Engineer: How does a small binder grip an exposed strand edge, where backbone groups need partners and greasy side chains lie among charged ones?

Analyst: That is the problem posed by this calcineurin-like phosphoesterase domain-containing protein from Sulfolobaceae. Every structure and binding outcome here is predicted by a model, not measured.

Engineer: The target, possibly one domain of the protein, is: MAIMALITRLPCENSLIEKINSLNVDYVVGLGDVECPQFLRDFYGILGEMDNITTMKYLKNTGKLIESSFLTFSTNFSNITITHFPPRLEYGSLIVRNQILTNSPKIVFHGHSEVQKIYNLGLTKIVSIGSGEKGYYVIYDSNMNEIILKRSSH

The starting minibinder, 64 residues long, is: MEVYLDYIDDDGNVYLYIYDDDGNLVEEVVVVRLDGDDDDGDFVDVVFFDPEGRRRRRRFRRRR

How do they meet?

Analyst: The binder's third strand and the following loop pair with the target's backbone between Ile147 and Ser153. Its fourth strand, the next loop and its fifth strand cover neighbouring surface.

Engineer: The first round swaps the binder's Val29 to Thr, in the third strand. What happens?

Analyst: It is predicted to bind worse. Valine rests against the target's Lys150, and threonine keeps that contact while adding a hydrogen bond. However, the binder's Asp50 loses its backbone hydrogen bond to that lysine, so the new polar partner may displace a more useful one.

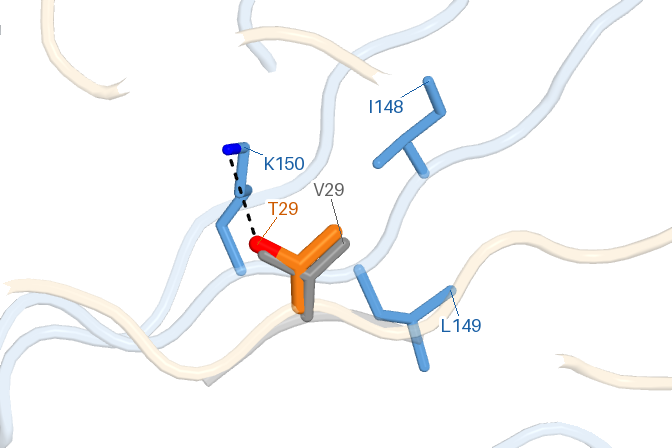
Val29 to Thr beside the target's Ile148, Leu149 and Lys150, with the old side chain gray, the new one orange and target residues blue. Throughout, dashed lines are the polar contacts of just the one model drawn; the description keeps to bonds found in a majority of the models.

Engineer: And Val26 to Phe, earlier in that strand?

Analyst: Predicted binding is far worse. Valine makes a backbone hydrogen bond with the target's Ser153, whereas phenylalanine only grazes Ser153 and Lys19. The binder's Val31 also loses contact with the target's Ile148, suggesting that the bulky ring disturbs the strand pairing.

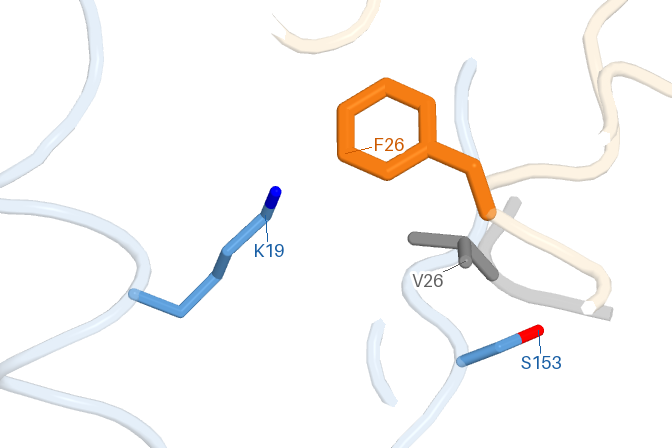
Val26 to Phe near the target's Lys19 and Ser153.

Engineer: What about Phe49 to Tyr, in the binder's fourth strand?

Analyst: This is predicted to improve binding, and it becomes the best design so far. The ring gives up the target's Ile3 but stays against Ile139, Asp141 and Ile148, and the backbone still bonds to Lys150. Tyrosine adds packing against Glu146 and hydrogen bonds to Asp141 and Glu146. A ring tipped with a hydroxyl plausibly suits a greasy patch with an acidic rim.

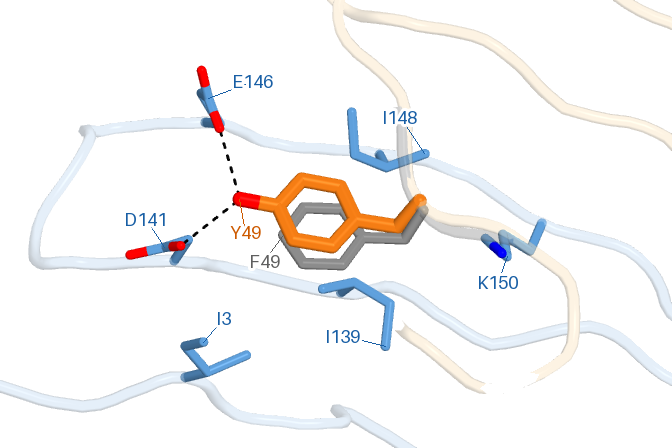
Phe49 to Tyr among the target's Ile3, Ile139, Asp141, Glu146, Ile148 and Lys150.

Engineer: With Tyr49 carried forward, how does Glu27 to Lys fare in the third strand?

Analyst: It is predicted to bind far worse. Glutamate forms salt bridges with the target's Lys19 and Lys150 and a hydrogen bond to Tyr137. The variant has no reliable placement, so its contacts are unknown, but a positive charge between those lysines would probably be repelled.

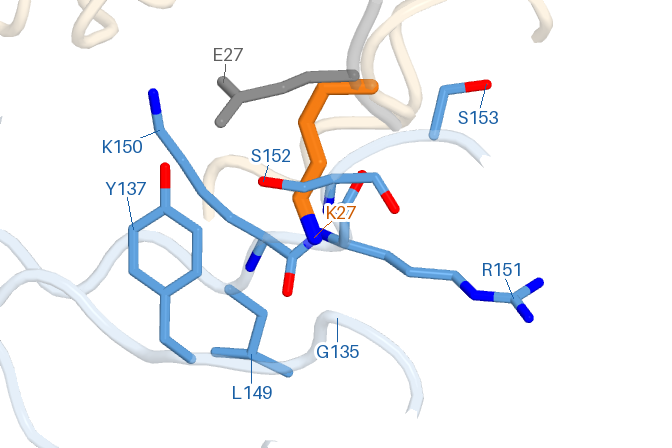
Glu27 to Lys, laid onto the earlier design's pose, near the target's Tyr137, Lys150 and Ser152.

Engineer: And Glu27 to Met?

Analyst: That too is predicted to impair binding greatly. Methionine lies against the target's Lys150 but cannot replace the salt bridges or the bond to Tyr137. The binder shifts, gaining contacts elsewhere while its Val26 loses the bond to the target's Ser153 and its Tyr49 leaves Asp141. The acid seems to hold the pose in place.

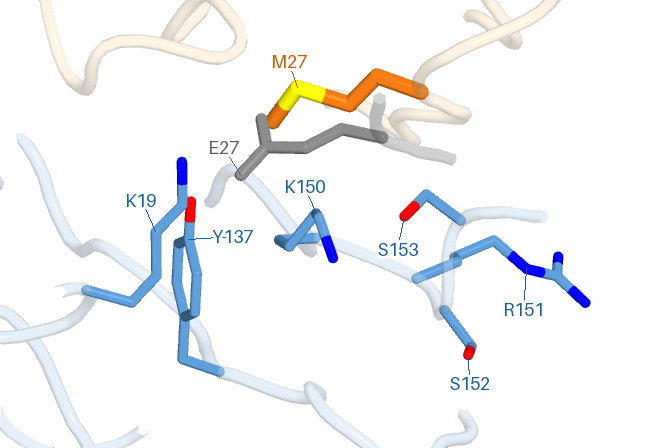
Glu27 to Met near the target's Lys19, Tyr137 and Lys150.

Engineer: What does Asn13 to Val do in the binder's second strand?

Analyst: The design is predicted to bind far worse. Asparagine only brushes the target's Ile118, and valine has no consistent partner. The binder's Asp35 gains a hydrogen bond to the target's Asn145, but Val32 loses packing on the target's Ile147, as does Tyr49 on Asp141 and Glu146. The effect looks indirect, and the local contacts do not explain it.

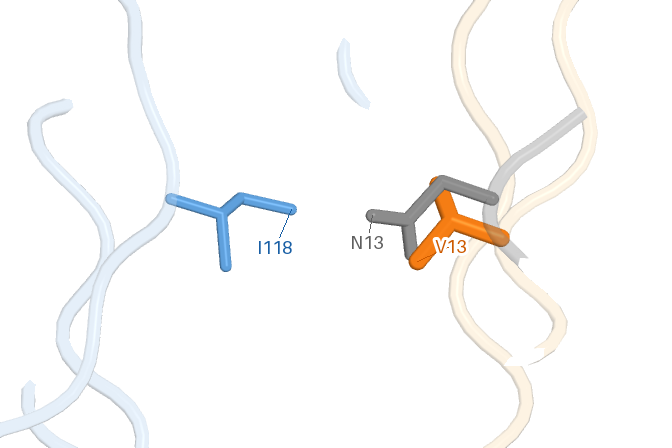
Asn13 to Val near the target's Ile118.

Engineer: How about Glu27 to Asp?

Analyst: Predicted binding again falls sharply. Aspartate keeps the salt bridge to the target's Lys150 and hydrogen bonds to Ser152, but misses Lys19 and Tyr137. The binder's Tyr49 also loses its bond to the target's Glu146. Taken with lysine and methionine, this suggests the position needs both negative charge and glutamate's reach.

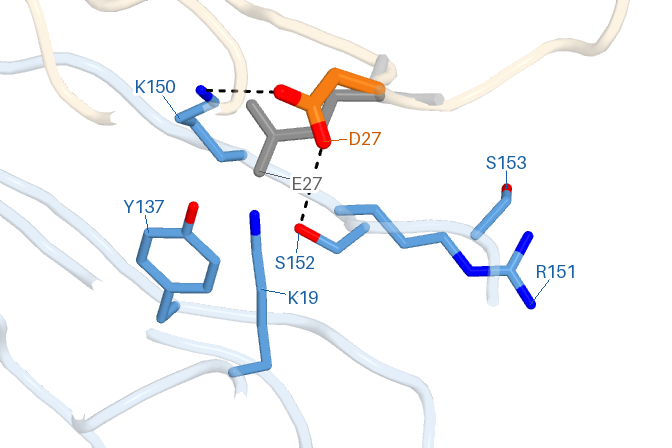
Glu27 to Asp near the target's Lys19, Tyr137, Lys150 and Ser152.

Engineer: What comes of Glu52 to Gln, in the loop after the fourth strand?

Analyst: It is predicted to bind about the same, and glutamate stays. Both residues hydrogen bond to the target's Asn24 through the backbone, which may be why removing the charge matters little.

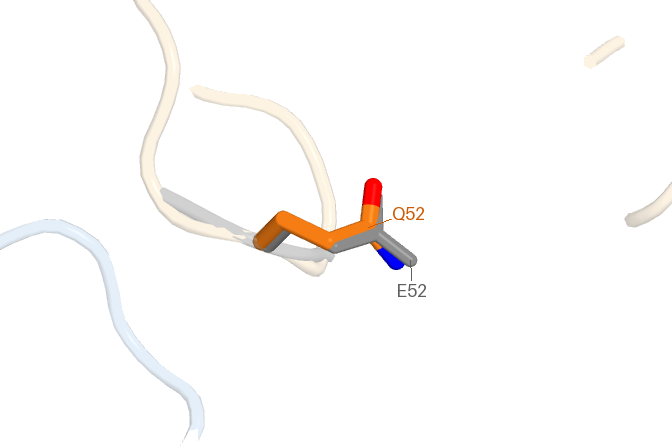
Glu52 to Gln, with no target residue close enough to be drawn.

Engineer: And Val29 to Asp?

Analyst: This swap is predicted to impair binding severely. Aspartate keeps valine's contact with the target's Lys150, adds a salt bridge there and touches Ile148. Yet, as with threonine, the binder's Asp50 loses its backbone bond to Lys150. Both polar replacements may divert that lysine, and a charge beside isoleucine could carry an extra cost for shedding water.

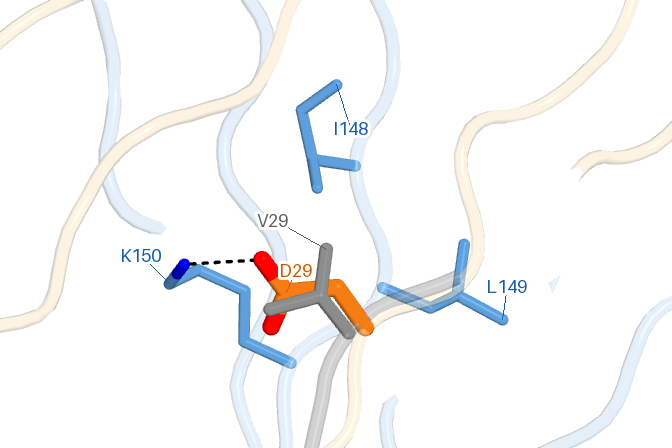
Val29 to Asp beside the target's Ile148, Leu149 and Lys150.

Engineer: What happens with Val26 to Ile?

Analyst: Predicted binding is essentially unchanged, so valine remains. Unlike phenylalanine, isoleucine preserves the backbone bond with the target's Ser153. It branches near the backbone as valine does, a shape that generally suits strands.

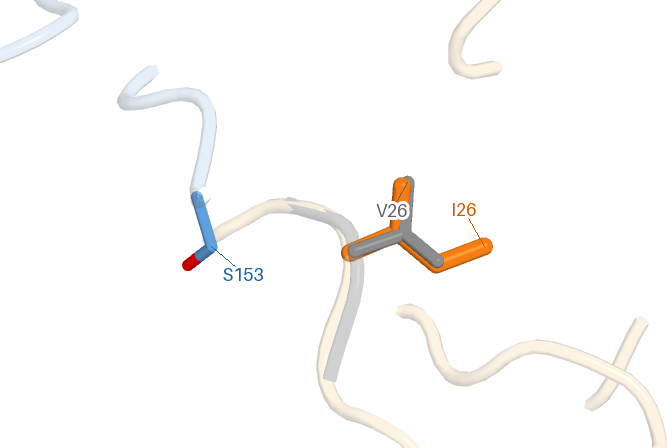
Val26 to Ile beside the target's Ser153.

Engineer: And Leu34 to Phe, in the loop after the third strand?

Analyst: It is predicted to bind about as well, and leucine is kept. Both sit against the target's Ile107, Lys125 and Ile147. Phenylalanine drops the contact with Asn145, and the binder's Arg55 leaves the target's Met144. This patch apparently accepts either hydrophobic shape without rewarding the larger.

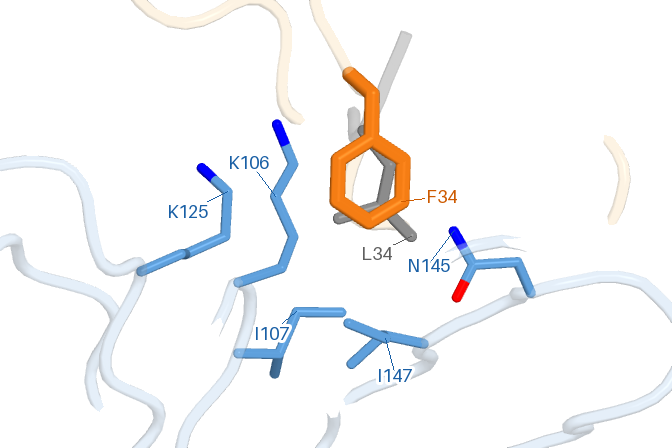
Leu34 to Phe near the target's Ile107, Lys125, Asn145 and Ile147.

Engineer: How does Glu28 to Asp do, in the third strand?

Analyst: The variant is predicted to bind worse. Glutamate bonds backbone to backbone with the target's Arg151 and also packs against it. Aspartate keeps the bond but loses the packing, probably because it is shorter.

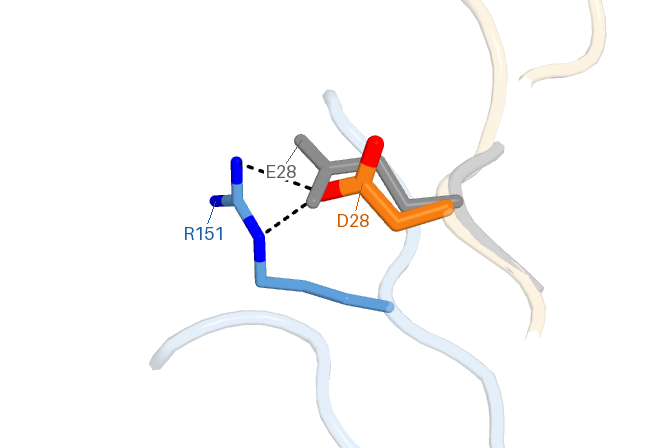
Glu28 to Asp beside the target's Arg151.

Engineer: And Glu28 to Met?

Analyst: It is predicted to bind far worse. Both the backbone bond and the packing with the target's Arg151 survive, so the contacts do not account for the drop. Attraction between acid and arginine may matter alongside length, since those residues form a salt bridge in the starting design.

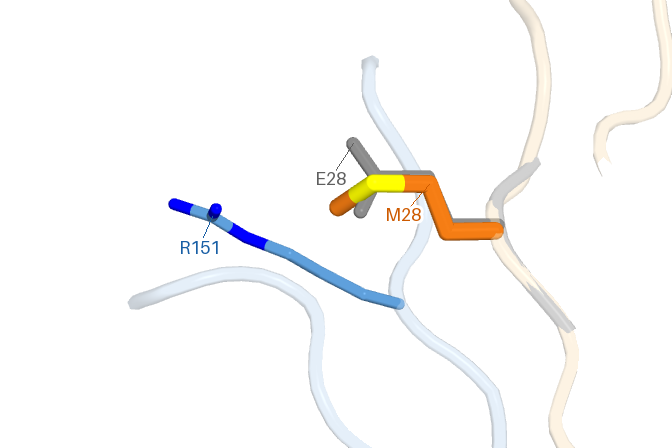
Glu28 to Met beside the target's Arg151.

Engineer: What about Leu25 to Phe, in the loop before the third strand?

Analyst: This is predicted to impair binding markedly. Leucine only skims the target's Ser153 and His154, while phenylalanine packs against Ser153 and makes a backbone hydrogen bond to it. But the binder's Glu27 loses its salt bridge to the target's Lys19, which may outweigh those gains.

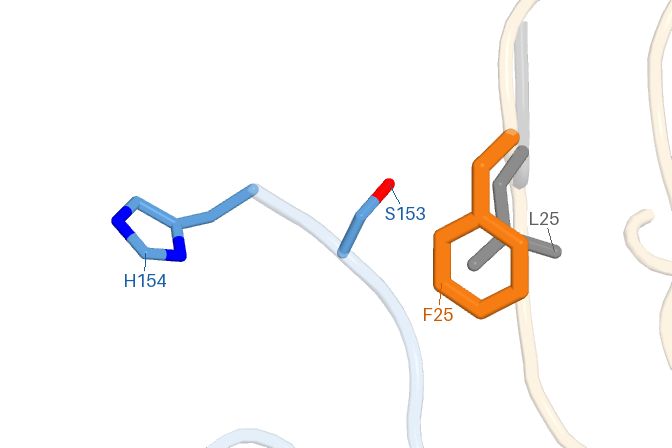
Leu25 to Phe near the target's Ser153 and His154.

Engineer: And Gly53 to Ala, in the binder's fifth strand?

Analyst: It is predicted to bind better, making it the best design so far. Glycine hardly reaches the target's Leu23 and Asn24, whereas alanine packs against both. Its methyl group probably fills a small gap and may also steady the backbone.

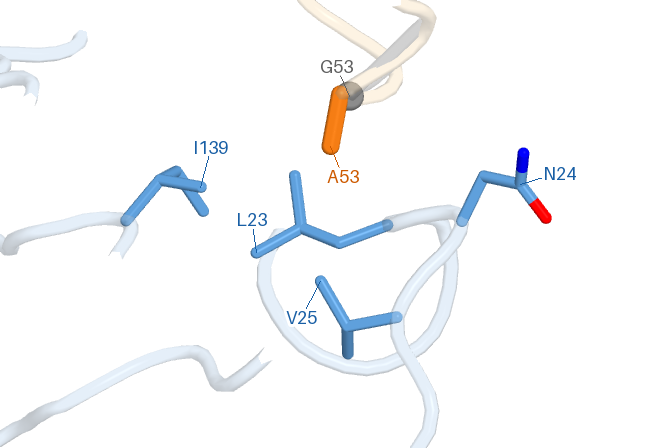
Gly53 to Ala near the target's Leu23, Asn24, Val25 and Ile139.

Engineer: With Ala53 now next door, what does Glu52 to Gln do?

Analyst: Once more, predicted binding hardly changes, and glutamate stays. The backbone bond with the target's Asn24 persists with either side chain.

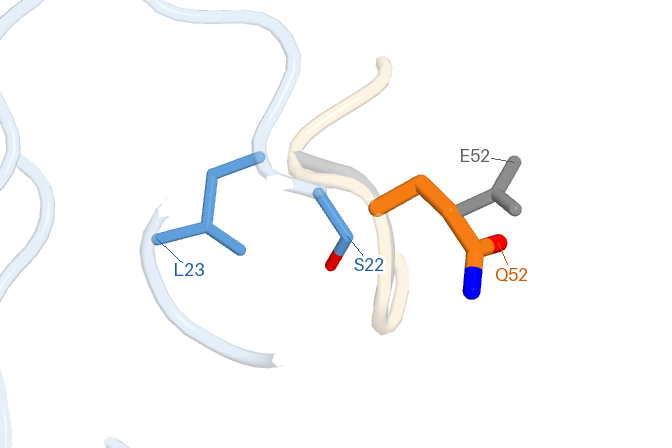
Glu52 to Gln near the target's Ser22 and Leu23.

Engineer: Which design comes out best overall?

Analyst: The one carrying Phe49 to Tyr and Gly53 to Ala. It is predicted to bind far better than the start, with a confidently modelled interface.

Its sequence is: MEVYLDYIDDDGNVYLYIYDDDGNLVEEVVVVRLDGDDDDGDFVDVVFYDPEARRRRRRFRRRR

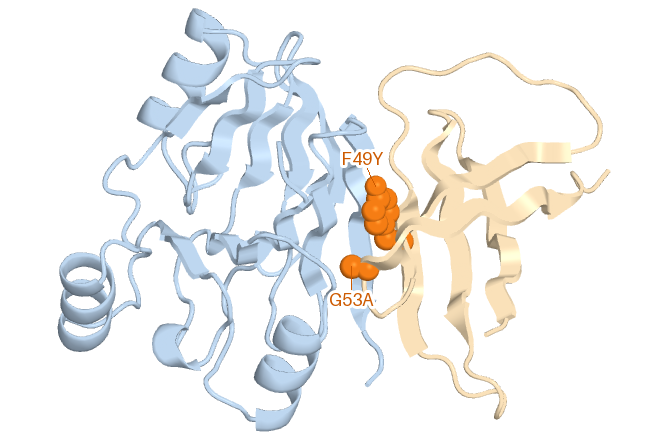
The whole final complex, with the target pale blue, the binder pale orange and the side chains that differ from the start as orange spheres.

Engineer: So what does this target want from a binder?

Analyst: The predictions favor backbone pairing from the binder's Val26, Glu28, Val30 and Val32 to the target's Ser153, Arg151, Leu149 and Ile147. They favor long acidic side chains on the binder at 27, reaching the target's Lys19, Lys150 and Tyr137, and at 28, beside Arg151. Tyrosine at 49 suits the target's isoleucines and neighbouring acids, while alanine at 53 fits against its Leu23 and Asn24.

On the binder, position 26 accepts valine or isoleucine, 34 leucine or phenylalanine, and 52 glutamate or glutamine. The predictions argue against phenylalanine at 25 or 26, polar replacements at 29, valine at 13, and shortening or neutralizing either acid at 27 and 28. An added contact looks useful only when the existing network around it survives.